Minibinder variants against an archaeal DUF5611 domain-containing protein

The site on this archaeal DUF5611 domain-containing protein posed a mixed chemical problem: a binder had to cover nonpolar side chains on helix and strand while accommodating exposed backbone, an acidic loop and a basic helix. All structures and binding effects described here were computed, not measured.

Target sequence: MQIQPIKRGHGKNLEGDGLRRILADVFGEEHVGESSGKYEVFYGALNPLRTWLEGKGLAVETIMKKDVDEEVARDTIKKYNQFLDRATGYTAKERIKRARKGG

Starting binder, 91 residues: NHLTRAQKIKLAYKKTINQFIYILIEKMDESEEKQFKMFKSALLNFKADLKRIGATKKQFKKGMRDALELLLDASKKFKDSYIAEFLRIAQ

Co-folded model of the target and the binder:
């Protein structure tokens, strides 16, 4: 489990149905499961992605499906990045920079 | 092994892109420098695989270009010096 920081002021966009809507927009509603505010996505190489709000952060657990085809890998990379960007309000570079500071 | 050259290249490429997505998904918490080193190693290993397989000049150029494009998508936010190193390796 990894807790990704959420950009200040962005967390309210995830409250209620917000996180679910982002997951549905990025991965497709048919791929998104929910139980008690925690979400599970089986999509592409994500087998699964599990995510939920944890305190002021975004909890993320991922298991990678092994040996995927090129098209699946390319699509998964793009979708996963889109999800993290939208859910945290940070770019991938900003997430790395903040992780070092908190470290 | 009785695989053709093209089939061997396809397997090497598949292994490489699976390593790229592994780094992106499972190593996202690592420092940018550590992620860079893992991506660099994966790209260098693919380059070495193409040479070991005996890829033609055309196959080598296409393979390295295809791998580089995906790598840049996975690392587009890395600092310029890291991106420059990926470009140098893919030549």
């Amino acid at each position: 489990m990894q807790i990704q920081p959420i950009k200040r002021g962005h967390g309210k966009n995830l409250e209620g149905d917000g996180l679910r809507r982002i997951l549905a927009d990025v991965f497709g509603e048919e791929h998104v499961g929910e139980s008690s505010g925690k979400y599970e996505v089986f999509y592409g190489a994500l087998n699964p992605l599990r995510t939920w709000l944890e305190g002021k952060g975004l909890a993320v657990e991922t298991i990678m499906k092994k040996d995927v085809d090129e098209e699946v890998a390319r699509d998964t990379i793009k979708k996963y990045n889109q999800f993290l960007d939208r859910a945290t309000g940070y770019t991938a570079k900003e997430r790395i920079k903040r992780a070092r500071k908190g470290g | 092994n009785h695989l053709t050259r093209a089939q061997k290249i396809k397997l090497a490429y598949k292994k490489t892109i699976n390593q790229f997505i592994y780094i992106l998904i499972e190593k996202m918490d690592e420092s940018e420098e550590k992620q860079f080193k893992m991506f660099k190693s994966a790209l260098l290993n693919f380059k070495a695989d193409l040479k070991r397989i005996g890829a033609t000049k055309k196959q080598f150029k296409k393979g390295m270009r295809d791998a580089l494009e995906l790598l840049l998508d996975a690392s587009k936010k890395f600092k310029d010096s890291y991106i420059a190193e990926f470009l140098r390796i893919a030549q």

The binder's first helix laid I21, L24 and I25 across the nonpolar patch, with its third helix alongside. Each trial changed the incumbent, the best binder so far, and only changes that produced a new incumbent were carried forward.

Trial 1 made K14R in the first helix, where lysine formed salt bridges with target D67 and D69. Predicted binding by the variant trailed that of the incumbent. It could not be placed reliably on the target, so the loss went unexplained, although keeping the positive charge was apparently not enough in this design.

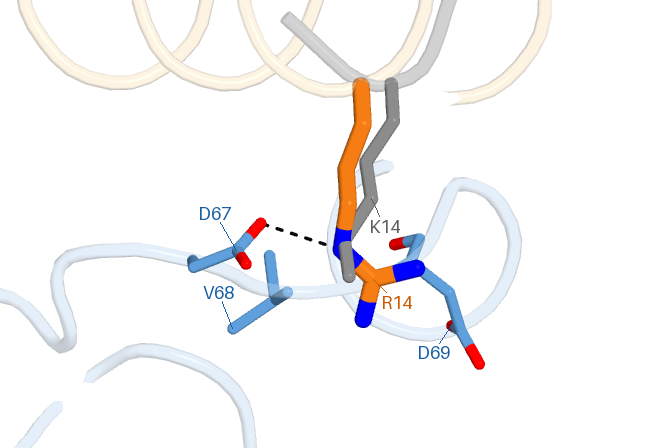
K14R near target D67, V68 and D69, with the old side chain gray, the new one orange and target residues blue. Each close-up shows one of several predicted models, with close polar atoms joined by dashes; the text follows the consensus of the predictions, so the two can differ.

Trial 2 made K14L/N18K, replacing that lysine and an asparagine that hydrogen-bonded to the backbone of target D67 and V68. Given these changes, the model expected diminished binding. The new contacts were uncertain, and lost polar interactions at either position could have been responsible.

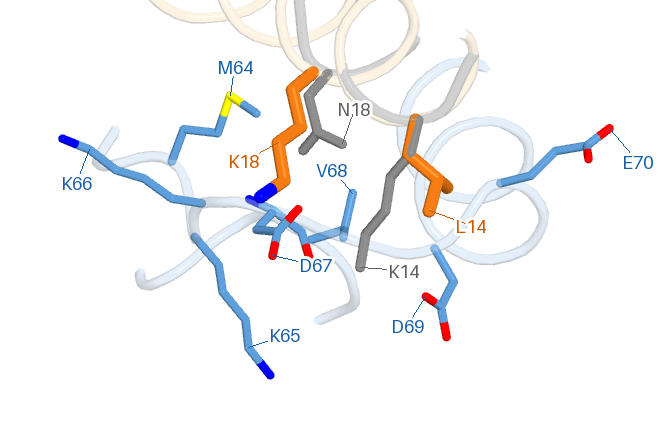
K14L/N18K beside the target stretch from M64 to E70.

Trial 3, E26D, shortened a first-helix glutamate that hydrogen-bonded to the backbone of target M64. The change was predicted to be unfavorable for binding. No dependable complex emerged, but aspartate may have been too short to reach that backbone.

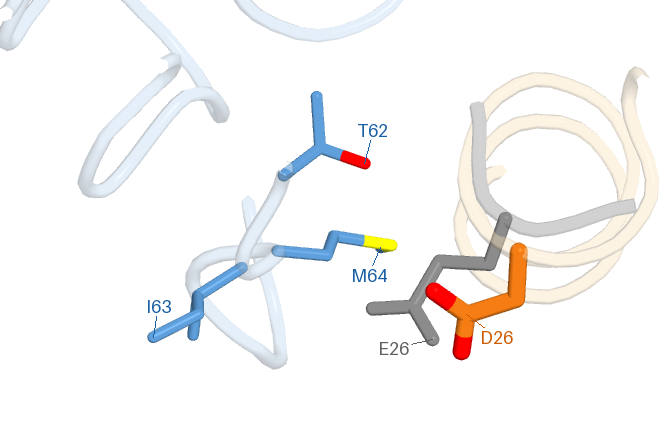
E26D with target T62, I63 and M64.

Trial 4 made E32I in the second helix, where glutamate formed a salt bridge with target R100. Computed binding fell behind the incumbent's. The variant's placement was unresolved, though isoleucine's inability to pair with a charge offered a likely reason.

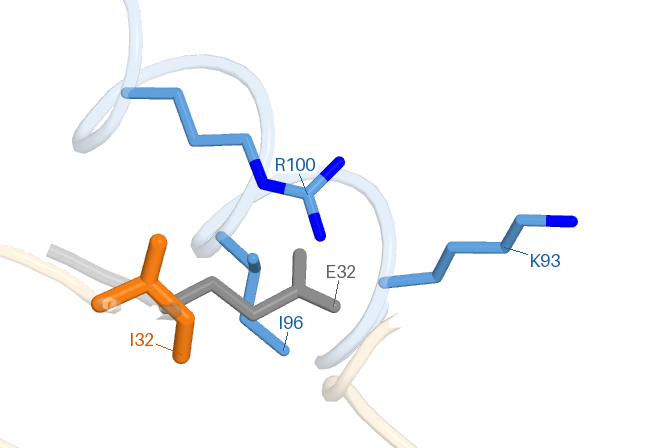
E32I with target K93, I96 and R100.

Trial 5, K14E/I17V, reversed the charge facing target D67 and D69 and trimmed a first-helix isoleucine resting against target E70 and A73. The model expected weaker binding from this pair. It gave no trustworthy contacts, leaving both repulsion from the acidic loop and reduced packing as possible causes.

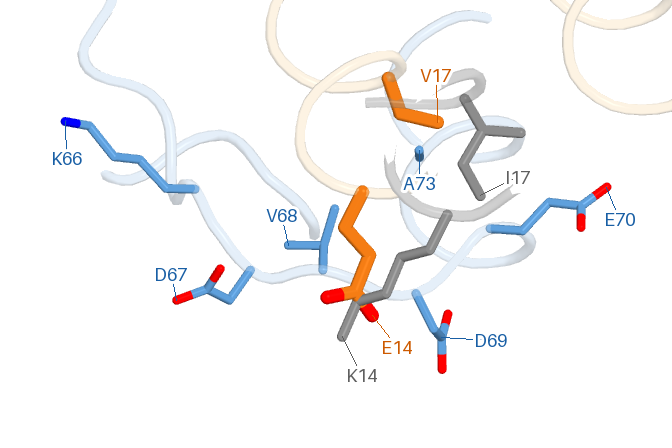
K14E/I17V with target D67, D69, E70 and A73.

Trial 6 made Y22L at a first-helix tyrosine that only grazed target M64. The change was computed to be unfavorable for binding. The bound arrangement was uncertain, and so faint an original contact did not explain the loss.

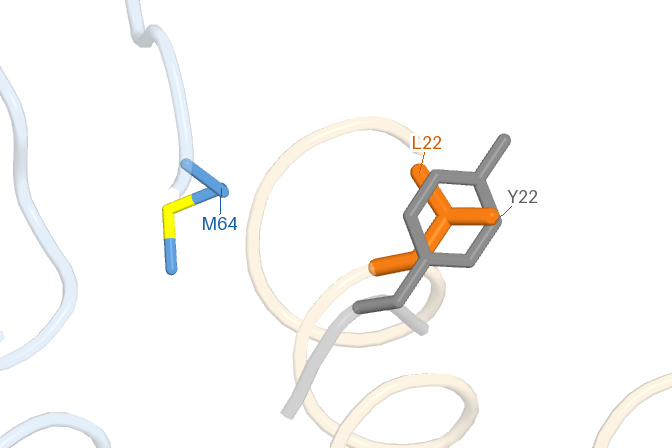
Y22L beside target M64.

Trial 7 made K14L alone, removing the charge paired with target D67 and D69. Predicted binding trailed that of the incumbent. Although its contacts could not be assigned, this variant showed that leucine carried a cost even without N18K, plausibly through the lost salt bridges.

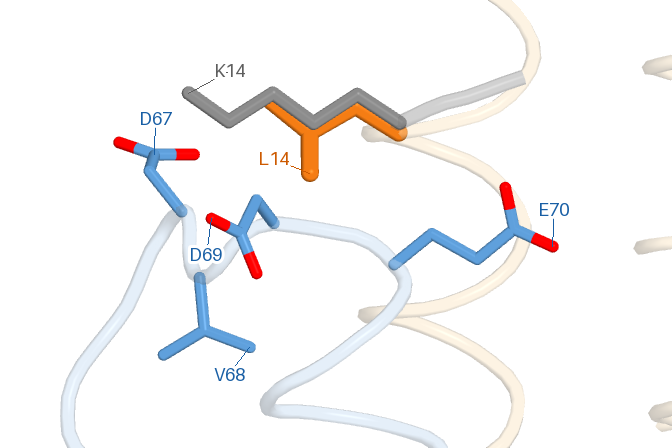
K14L with target D67, V68, D69 and E70.

Trial 8, S31H, replaced a loop serine that brushed target R100. Given histidine there, binding was expected to diminish. The model settled on no clear arrangement, and whether the larger ring crowded the interface remained unknown.

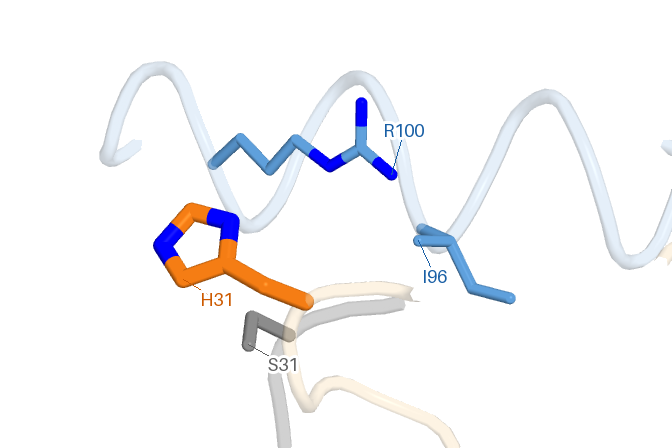
S31H with target I96 and R100.

Trial 9, K14Q/E32D, altered the salt-bridge partners of both the target's acidic loop and its R100. The pair was predicted to be unfavorable for binding. Without a reliable structure or either change tried alone, the effects of a neutralized lysine and a shortened acid could not be separated.

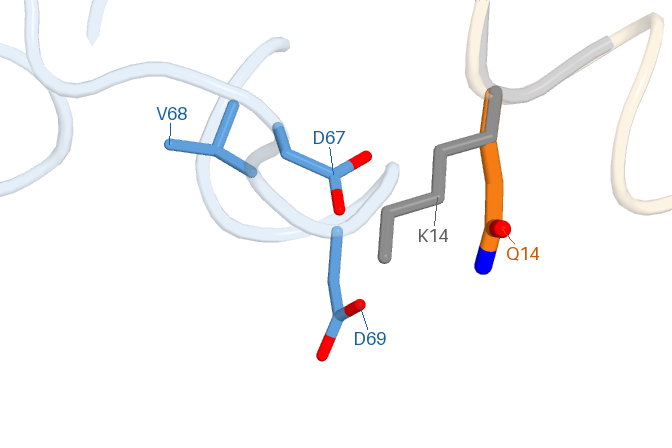
K14Q with target D67, V68 and D69.

Trial 10 made D73E in the third helix, where aspartate lightly contacted target K78 and N81. Predicted binding surpassed that of the incumbent, and the variant took its place. Glutamate kept those light contacts and also brushed target I77. Its longer reach may have suited the positive charge of target K78, although no salt bridge appeared.

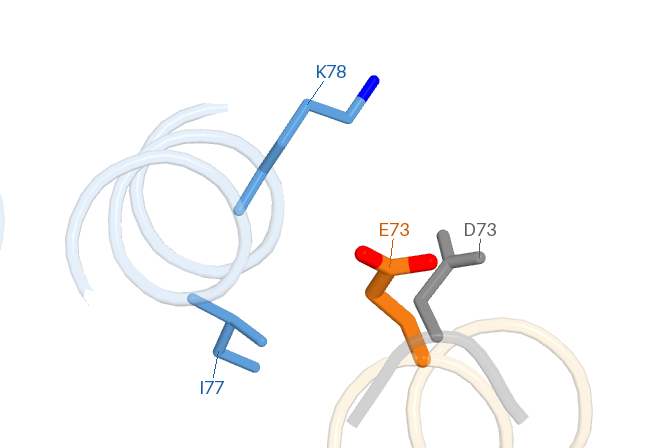
D73E with target I77 and K78.

Trial 11 made N18M/I25Y. The asparagine lay against target M64 and bonded to the backbone of target D67 and V68, while the isoleucine rested on target L46 and T62. The model expected greatly diminished binding. It could not position the variant with confidence. Methionine's side chain could not have preserved those hydrogen bonds, but the tyrosine's share of the loss was unknown.

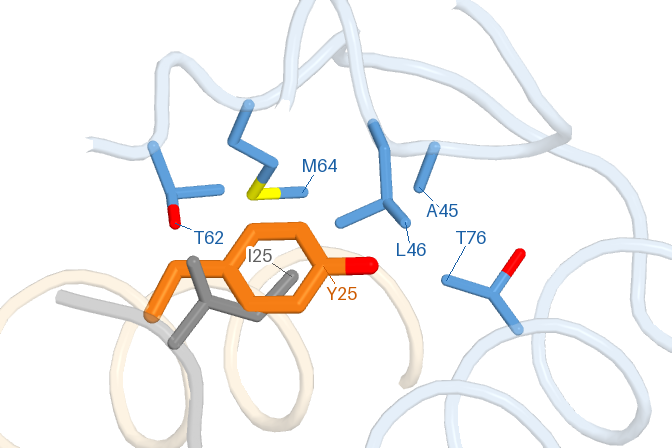
I25Y with target A45, L46, T62, M64 and T76.

Trial 12, K76H, replaced a loop lysine in marginal contact with target N81. The change was unfavorable for predicted binding. The histidine's surroundings were unresolved, and the old contact offered little explanation.

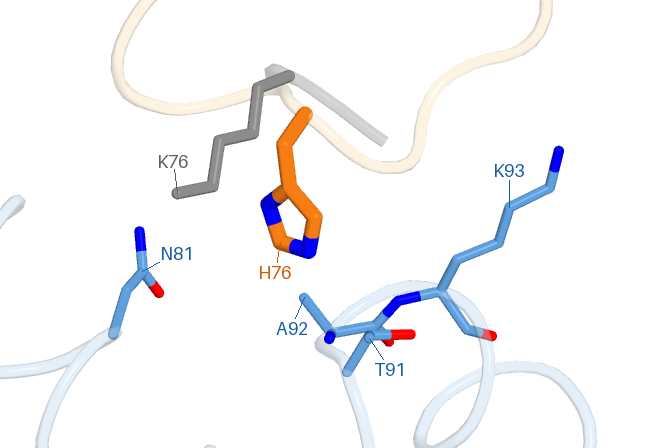
K76H with target N81, T91, A92 and K93.

Trial 13 made N18E at the asparagine bonded to the backbone of target D67 and V68. Computed binding fell far behind the incumbent's. No reliable geometry resulted, but glutamate probably suffered from lacking the amide's hydrogen-bond donor and from bringing negative charge to an acidic loop.

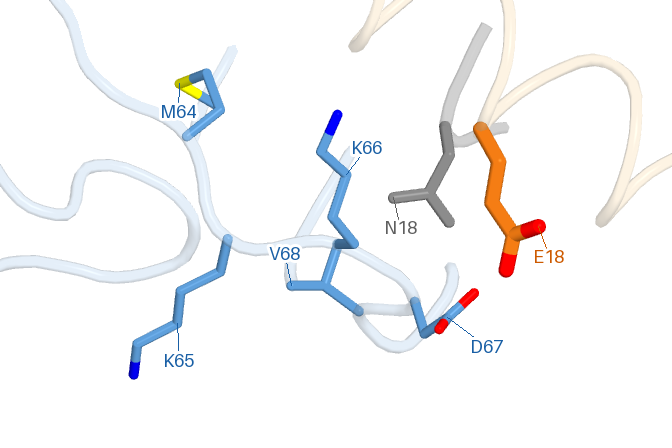
N18E beside the target stretch from M64 to V68.

Trial 14, M28G, removed a loop side chain that lay against target Q4 and Y80 in the incumbent. Given M28G, the model expected improved binding, and the change was kept alongside D73E. Glycine only skimmed target Q2, but binder I25 gained contact with target Y80, and binder K76 with target N81. A smaller, more flexible loop residue may have let the binder settle closer.

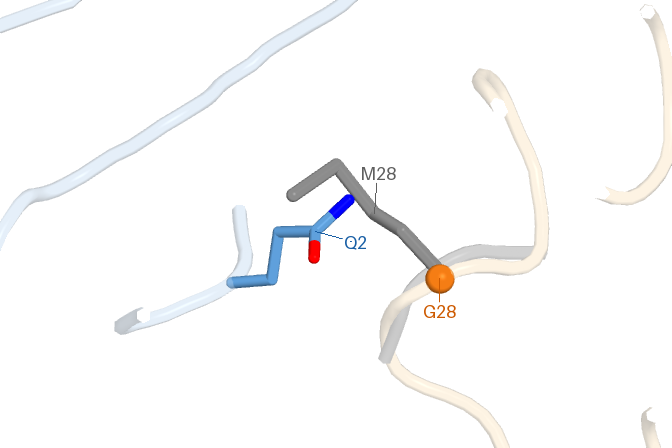
M28G beside target Q2.

Trial 15 made L87K in the fourth helix, at a leucine with no persistent target contact. The change was predicted to be favorable for binding and joined the incumbent. Lysine likewise made no lasting contact, while binder E26 came to rest against target I63. Any benefit was presumably indirect, and the contacts did not establish its cause.

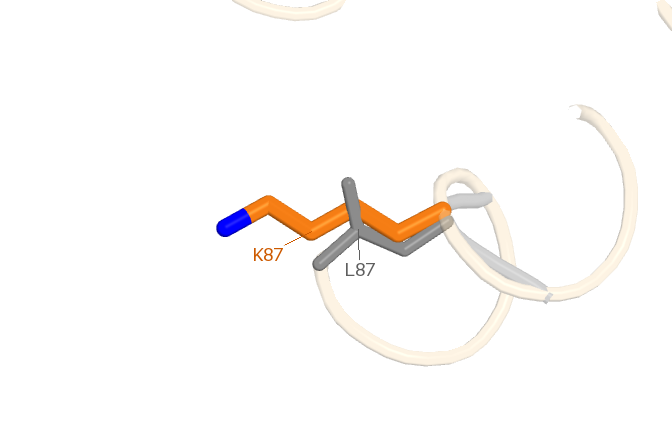
L87K, with no target residue close enough to be drawn.

Trial 16, K14R/K77G, replaced the lysine paired with target D67 and D69 and a loop lysine lying against target A92. Predicted binding surpassed that of the incumbent, and both changes were kept. Arginine formed a salt bridge with target D67, hydrogen-bonded to its backbone and lay against target D69, while glycine grazed target A92, K93 and I96.

Elsewhere, binder Y13 gained a hydrogen bond to target E70, binder F78 met target I96, and binder K79 approached the like charge of target R100. Binder K76 lost its contact with target N81 and a salt bridge to target D85. Glycine may have let the loop rearrange, but because K14R had been tried alone only in an earlier design, where it fared worse, neither change could be given the credit.

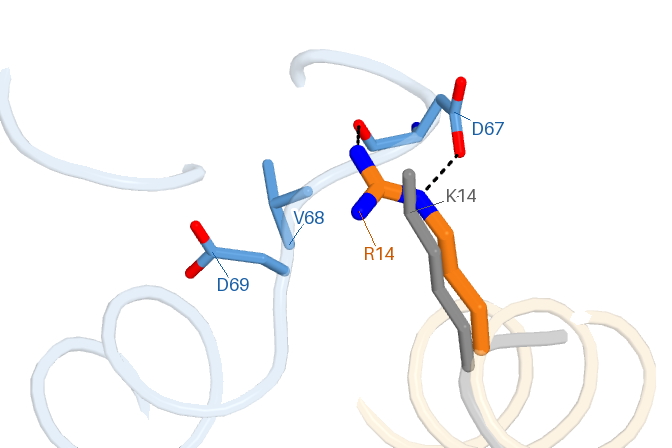
K14R with target D67, V68 and D69.

Trial 17 made I25F, where isoleucine now contacted target L46, T62, M64 and Y80. The model expected improved binding, and the variant became the incumbent. Phenylalanine retained those partners, added target A45 and T76, and made a backbone hydrogen bond to target T62. Binder I17 gained contact with target D69 and binder E73 with target K78, while binder E26 left target I63 and binder A74 left target I77. The ring probably filled the largely nonpolar patch more completely.

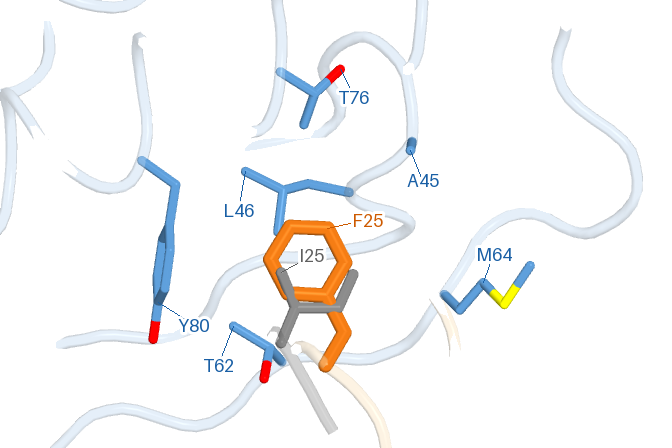
I25F with target A45, L46, T62, M64, T76 and Y80.

The best design overall carried K14R/I25F/M28G/D73E/K77G/L87K. Its predicted binding was far better than the start's, and its interface was modelled with confidence.

Final sequence: NHLTRAQKIKLAYRKTINQFIYILFEKGDESEEKQFKMFKSALLNFKADLKRIGATKKQFKKGMRDALELLLEASKGFKDSYIAEFKRIAQ

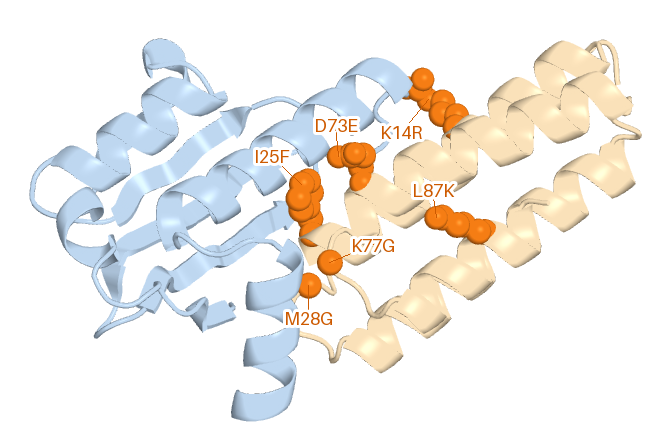
The whole final complex, with the target pale blue, the binder pale orange and side chains that differ from the start as orange spheres.

The predictions favored a nonpolar center, with binder I21, L24 and L70 covering target I77 and its neighbors, and phenylalanine at binder position 25 spanning target L46, M64 and Y80. Around that center they favored specific polar partners: binder N18 for the backbone of target D67 and V68, binder E26 for the backbone of target M64, and binder E32 for target R100. Binder position 14 was best kept basic, facing the acidic loop, with lysine preferred at the start and arginine succeeding only in a later design alongside K77G.

Elsewhere on the binder, the predictions favored glutamate at 73, glycine at 28 and lysine at 87. They argued against neutral or acidic residues at 14, a shorter acid at 26 and a nonpolar residue at 32, and against Y22L, S31H and K76H despite those positions' faint original contacts. Above all they favored keeping binder N18, since both large predicted losses involved replacing it.